# Mutations at the interface of a minibinder and a Flavobacteriaceae histidine kinase

The starting design is a 68-residue minibinder that lays two helices against a largely helical surface of a histidine kinase from Flavobacteriaceae. All structures and outcomes reported here are computed from a structural model, and none has been verified by measurement.

Starting design: SDEEEEELLELIYIFEKRLEKYEEYMKRKGSKDDDDEFREYKKLLEELIENLIELFEEFREEEEEKEE

Target, possibly a single domain of the kinase: MITENIQTVQDLKNIHFTTLEWKSSLEFISDEAQFINQLLNSYVFEPNTPNLFERLQEFKEELSVLENDLIILHEHIRSQENKLGGMLECDTISCDEVYLKSIQLLEDEIITFDKKFKSLKSRVFRYAGSILKNKKK

On the binder's first helix, Ile14 and Phe15 meet target Phe35, Arg18 lies against target Asp31 and Glu32, and Tyr22 and Tyr25 cover target Phe28. On the second, Glu37 and Glu40 form salt bridges with target Lys118 and Arg126, respectively. Binder Leu44, Leu45 and Leu48 gather around target Phe125, and binder Asn51 and Leu52 reach target Leu132. Each variant is compared with its parent, the best design at that point.

(1) With p.Tyr25Arg and p.Glu37Tyr together, predicted binding is unchanged. Binder Arg25 keeps both the hydrogen bond to target Ser25 and the contact with Phe28. Binder Tyr37 gives up the salt bridge to target Lys118 but rests against it and hydrogen-bonds to Lys121, while binder Tyr22 gains hydrogen bonds to target Glu32 and Lys121. These gains may offset the lost charge pair. The starting design remains the parent.

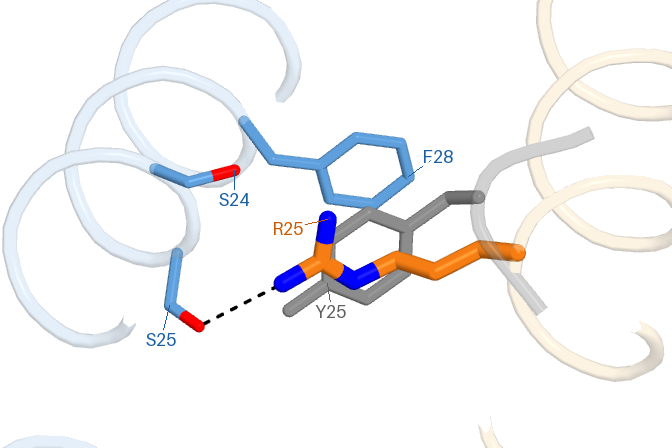
Binder p.Tyr25Arg, with the old side chain in gray, the new one in orange, and target Ser24, Ser25 and Phe28 in blue. Only one of the repeated predictions is pictured each time, with dashes for its possible hydrogen bonds; only those that persist from model to model count as bonds in the text.

(2) Combining p.Leu44Met and p.Glu58Gln leaves the modelled interaction about as strong as before. Binder Leu44 touches target Ser122, Phe125 and Arg126, whereas methionine retains only Phe125, which may be the contact that matters most. Binder residue 58 shifts from target Asn134 to Lys135. Neither mutation is kept.

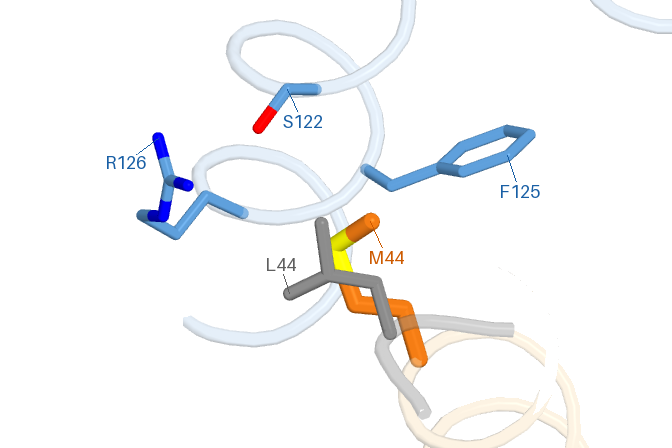
Binder p.Leu44Met beside target Ser122, Phe125 and Arg126.

(3) The p.Leu44His variant is predicted to bind more weakly and is discarded. It cannot be placed reliably on the target, so its contacts are unknown. A polar imidazole is plausibly a poor substitute for leucine against the ring of target Phe125.

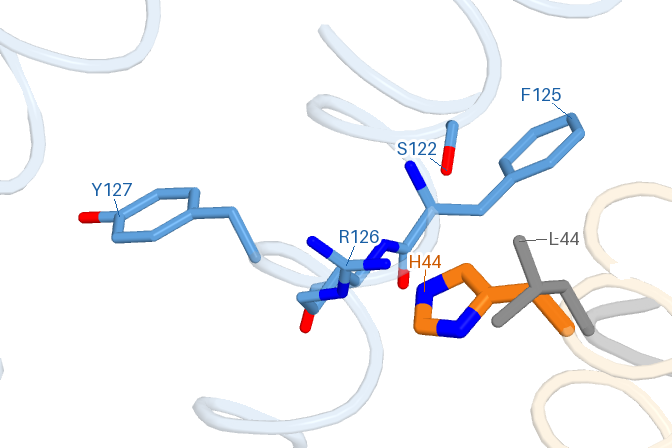
Binder p.Leu44His with target Ser122, Phe125, Arg126 and Tyr127.

(4) The mutation p.Leu44Tyr is expected to reduce affinity and is not retained. No dependable binding arrangement emerges. Tyrosine brings a larger ring and a hydroxyl that needs water or a hydrogen-bond partner, which the site leucine occupies against target Phe125 may not supply.

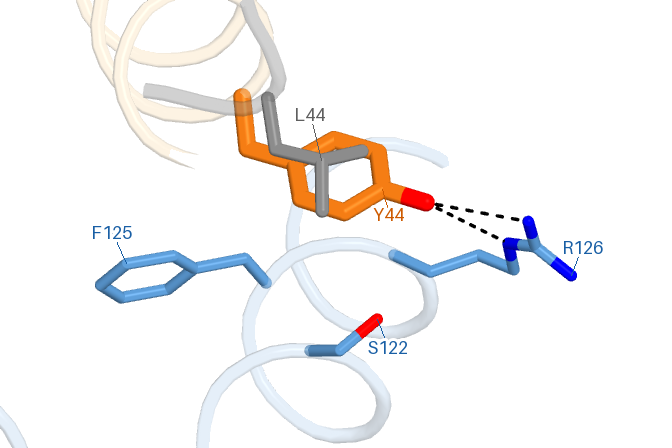
Binder p.Leu44Tyr near target Ser122, Phe125 and Arg126.

(5) With p.Leu52Tyr, the modelled interaction gets weaker, and the parent stands. Binder Leu52 makes an aliphatic contact with target Leu132. The variant's position on the target is uncertain, but a bulky ring with a polar tip may fit this hydrophobic spot less well.

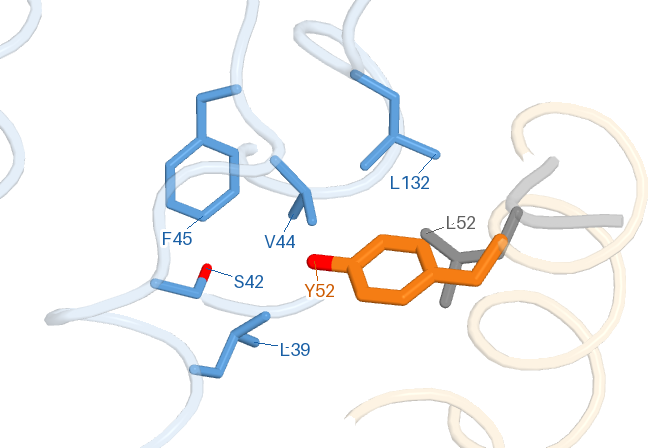
Binder p.Leu52Tyr among target Leu39, Ser42, Val44, Phe45 and Leu132.

(6) Introducing p.Leu45Val makes no appreciable difference to predicted binding. Valine, like leucine, contacts target Phe125, suggesting that a smaller hydrophobic side chain suffices here. Elsewhere, binder Arg18 loses its contact with target Glu32. The mutation is not carried forward.

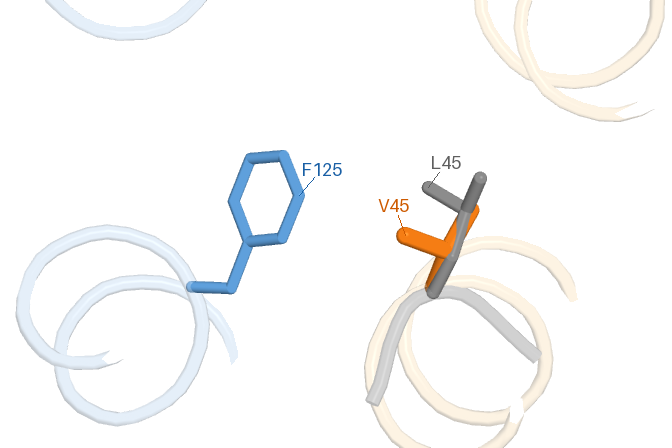
Binder p.Leu45Val next to target Phe125.

(7) For p.Tyr41Thr with p.Leu44Asp, predicted binding is reduced, and both are dropped. In the parent, binder Tyr41 lies along target Lys121 and binder Leu44 against target Phe125; the variant has no well-defined placement. Removing the tyrosine ring and putting a charge beside the target's phenylalanine could each be costly, and their effects cannot be separated.

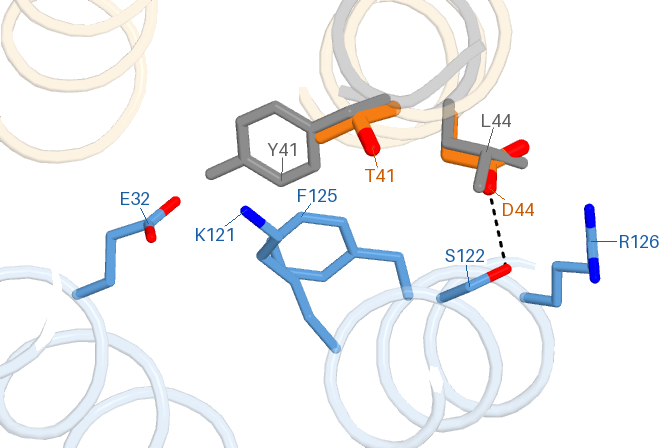
Binder p.Leu44Asp and p.Tyr41Thr with target Glu32, Lys121, Ser122, Phe125 and Arg126.

(8) The p.Tyr25His variant is predicted to bind about as tightly as the parent and does not replace it. Histidine stays against target Phe28 but loses the hydrogen bond to target Ser25, which suggests that this bond contributes little.

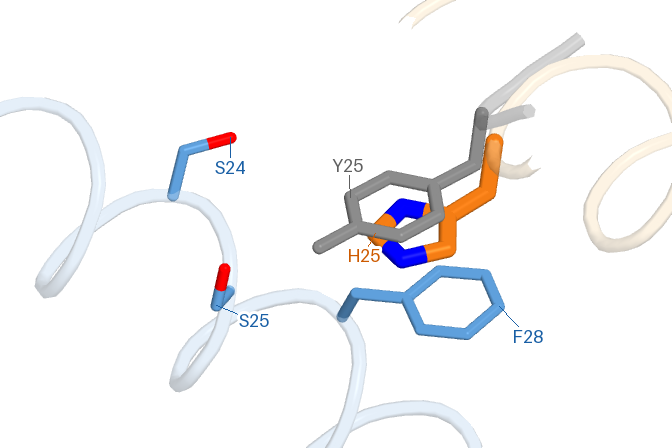
Binder p.Tyr25His beside target Ser24, Ser25 and Phe28.

(9) Together, p.Glu4Met and p.Ile14Tyr are expected to reduce affinity, so the parent is kept. There, binder Glu4 has no consistent partner and binder Ile14 sits against target Phe35. Crowding by the larger tyrosine is one possible cause, although the variant yields no trustworthy contacts and neither mutation is tested alone.

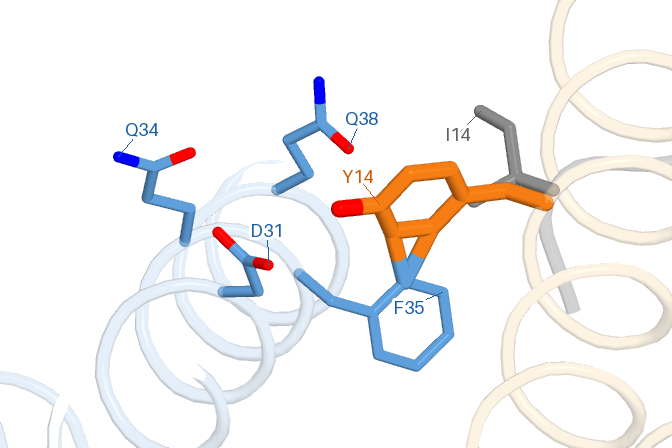
Binder p.Ile14Tyr with target Asp31, Gln34, Phe35 and Gln38.

(10) A variant carrying p.Glu40Asp and p.Leu52Arg is predicted to bind more weakly and is set aside. Its binding geometry is unresolved. Shortening binder Glu40 could break the salt bridge with target Arg126, while arginine introduces a charge where binder Leu52 meets the nonpolar target Leu132.

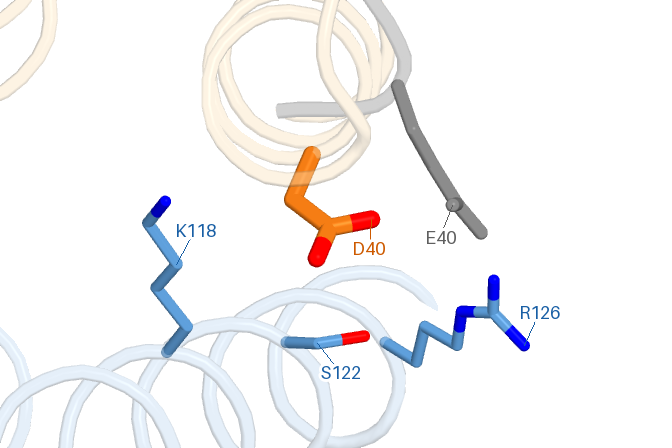
Binder p.Glu40Asp, with the variant superimposed on the parent's pose, near target Lys118, Ser122 and Arg126.

(11) With p.Glu40Asp alone, predicted binding is unchanged, as is the parent. The shorter aspartate loses the salt bridge to target Arg126 and finds no lasting replacement, so this charge pair appears dispensable. That points to p.Leu52Arg as the likely liability in variant 10, in keeping with the result for tyrosine at the same position.

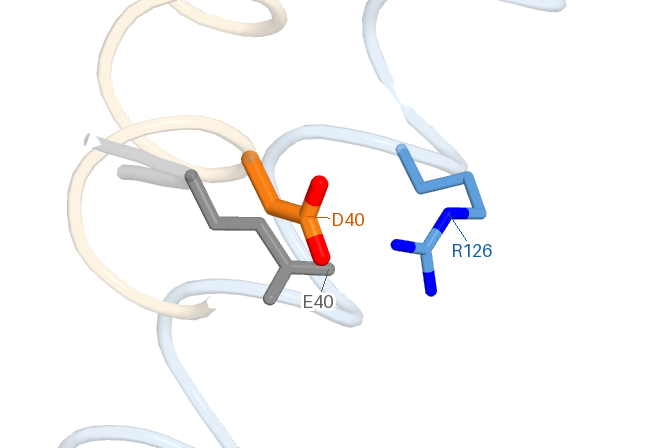
Binder p.Glu40Asp and target Arg126.

(12) The mutation p.Glu58Ala has essentially no effect on predicted affinity and is not adopted. Binder Glu58 rests on target Asn134, whereas alanine only grazes Lys136. As with glutamine in variant 2, this edge of the interface seems tolerant of substitution.

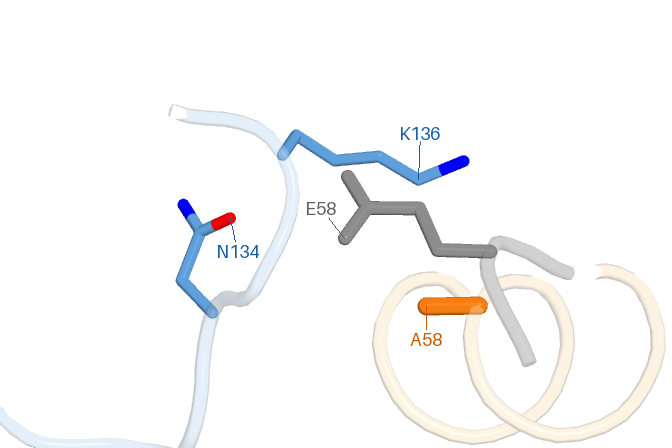
Binder p.Glu58Ala near target Asn134 and Lys136.

(13) When p.Arg18Ile accompanies p.Leu44Phe, the modelled interaction holds steady, and the parent stays. Binder Ile18 loses arginine's hydrogen bond to the backbone of target Asp31 and lies against Glu32 and Phe35. Binder Phe44 only brushes the target residues that leucine contacts. Elsewhere, binder Leu8 reaches target Val44, and binder Tyr25 leaves target Phe28. A gain at one site could be masking a loss at the other.

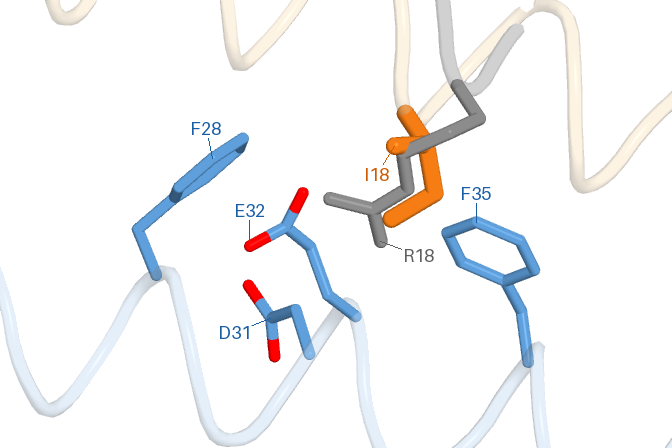
Binder p.Arg18Ile with target Phe28, Asp31, Glu32 and Phe35.

(14) The mutation p.Arg18Leu is expected to enhance affinity. Binder residue 18 gives up its hydrogen bond to the target Asp31 backbone, stays against Glu32, and now reaches both Phe28 and Phe35. Despite the nearby acids, the site appears to favor a nonpolar side chain that fits between the two rings. Binder Tyr41 also gains contact with target Glu32, while binder Leu48 loses target Ala128. This variant becomes the parent.

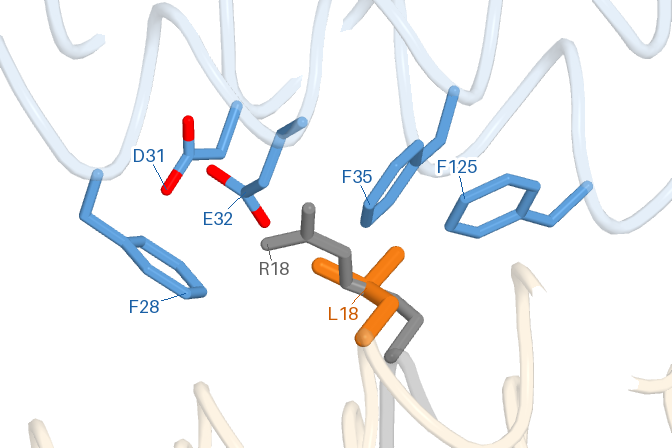
Binder p.Arg18Leu among target Phe28, Asp31, Glu32, Phe35 and Phe125.

(15) Adding p.Phe15Ala and p.Tyr41Phe gives a variant predicted to bind much more tightly. In the parent, binder Phe15 contacts target Phe35, Leu39 and Phe125; alanine keeps only Phe35. Binder Tyr41 hydrogen-bonds to target Glu32 and touches Lys121 and Phe125, whereas phenylalanine, lacking the hydroxyl, lies along target Lys118, Lys121 and Ser122. Binder Tyr22 now hydrogen-bonds to target Glu32, and binder Leu11 reaches target Phe35. Binder Leu18, Tyr25 and Leu48 lose contact with target Phe28, Ser25 and Phe125, respectively. Removing bulk and a hydroxyl may let the helices settle differently, but neither mutation can be credited alone. Both pass into the new parent.

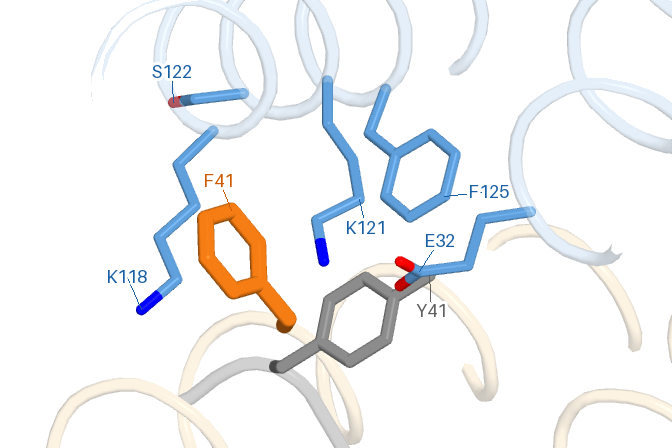
Binder p.Tyr41Phe with target Glu32, Lys118, Lys121, Ser122 and Phe125.

(16) With p.Leu44Met and p.Leu48Ile, predicted binding is improved. Binder residue 44 keeps target Phe125 and releases Arg126, while binder residue 48 switches from target Phe35 to Phe125. Binder Phe41 also reaches that ring, so fuller nonpolar coverage of target Phe125 is a plausible explanation. Methionine brings no evident gain in variant 2, but the different background prevents assigning this one to isoleucine alone. Both mutations are carried forward.

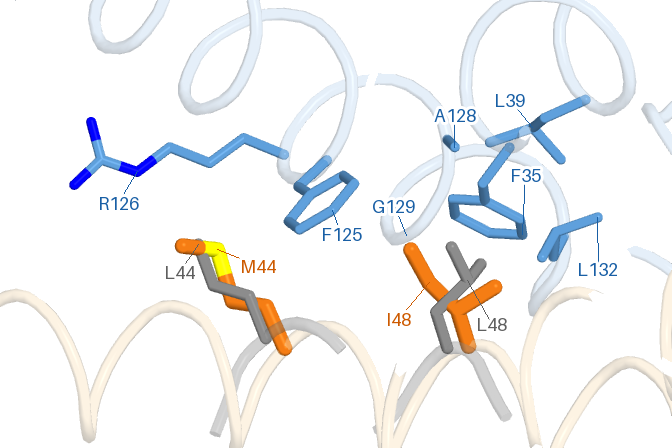
Binder p.Leu48Ile and p.Leu44Met among target Phe35, Leu39, Phe125, Arg126 and Leu132.

(17) On introducing p.Leu18Phe and p.Glu37Asp, the modelled interaction gets weaker. Binder Phe18 adds target Phe28 to leucine's contacts with Asp31, Glu32 and Phe35. However, binder Leu11 loses target Phe35 and Gln38, and binder Ile14 also leaves Phe35, as though the larger ring props the helix away. Binder Asp37 scarcely reaches target Lys118, and the salt bridge disappears. Either mutation could be responsible. New contacts of binder Tyr25 with target Ser25 and binder Met44 with target Arg126 do not compensate, and the parent is retained.

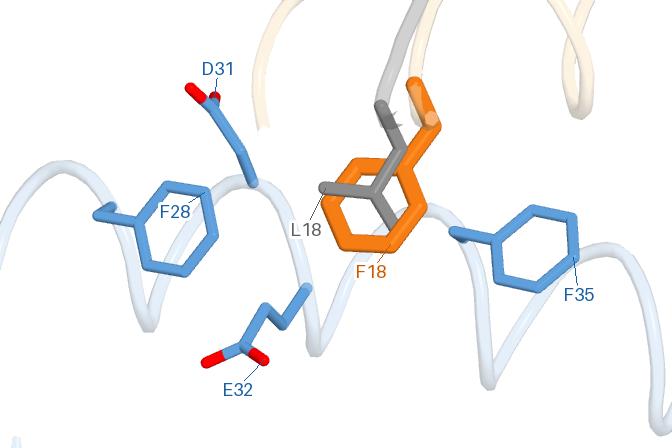
Binder p.Leu18Phe beside target Phe28, Asp31, Glu32 and Phe35.

(18) Pairing p.Leu18Phe with p.Tyr25Lys is expected to reduce affinity sharply. Binder Phe18 gains target Phe28 but loses Phe35. Binder Lys25 still touches target Phe28, as tyrosine does, but binder Lys21 no longer reaches it. Phenylalanine at binder position 18 is again suspect, though never tested alone, and the contacts do not fully explain the size of the decline. The variant is rejected.

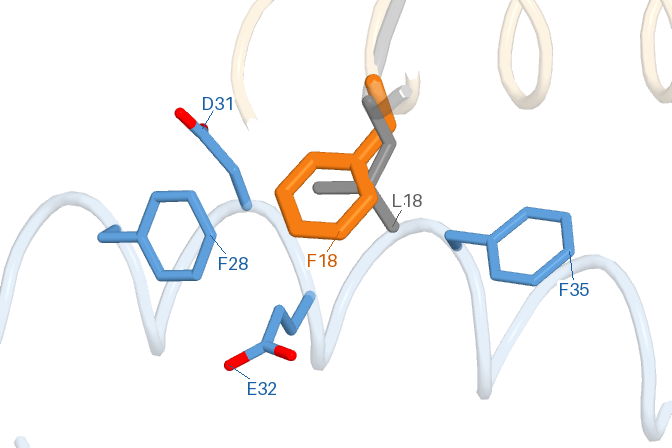
Binder p.Leu18Phe with target Phe28, Asp31, Glu32 and Phe35.

The best design overall is variant 16, which carries p.Phe15Ala, p.Arg18Leu, p.Tyr41Phe, p.Leu44Met and p.Leu48Ile. It is predicted to bind much more tightly than the starting design, and its interface is modelled with confidence.

Final design: SDEEEEELLELIYIAEKLLEKYEEYMKRKGSKDDDDEFREFKKMLEEIIENLIELFEEFREEEEEKEE

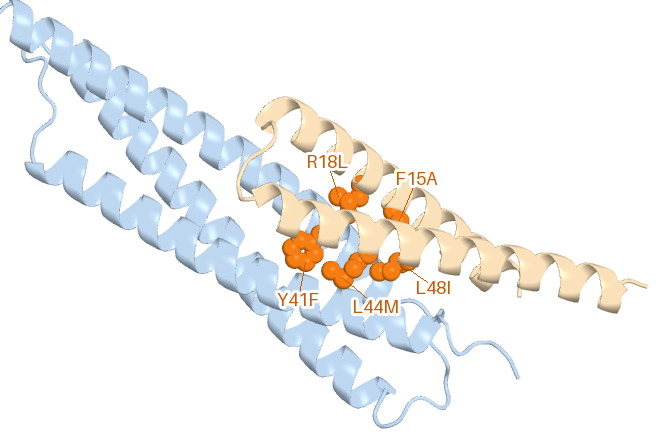
The whole final complex, with the target in pale blue, the binder in pale orange, and side chains that differ from the start as orange spheres.

Against this target, the predictions favor nonpolar coverage of its Phe28, Phe35 and Phe125. On the binder's first helix, Leu11, Ile14, Ala15 and Leu18 gather around target Phe35, while Tyr22 and Tyr25 cover target Phe28. Leucine is preferred to arginine at binder position 18, and the small Ala15 is favored in combination with Phe41. On the second helix, the aromatic Phe41 and the aliphatic Met44 and Ile48 surround target Phe125, and binder Leu52 meets target Val44 and Leu132. Polar links accompany this core, from binder Lys21 to target Asp31, binder Tyr22 to target Glu32 and Lys121, and binder Glu37 to target Lys118.

The predictions disfavor histidine or tyrosine at binder position 44, and tyrosine or, probably, arginine at 52. Binder Asp44, Tyr14 and Phe18 also warrant caution, although each is seen only alongside another mutation. Binder positions 40 and 58 tolerate shorter side chains, and 45 accepts valine. Overall, the fit of hydrophobic side chains appears to matter more to predicted binding than their size or the preservation of every polar contact.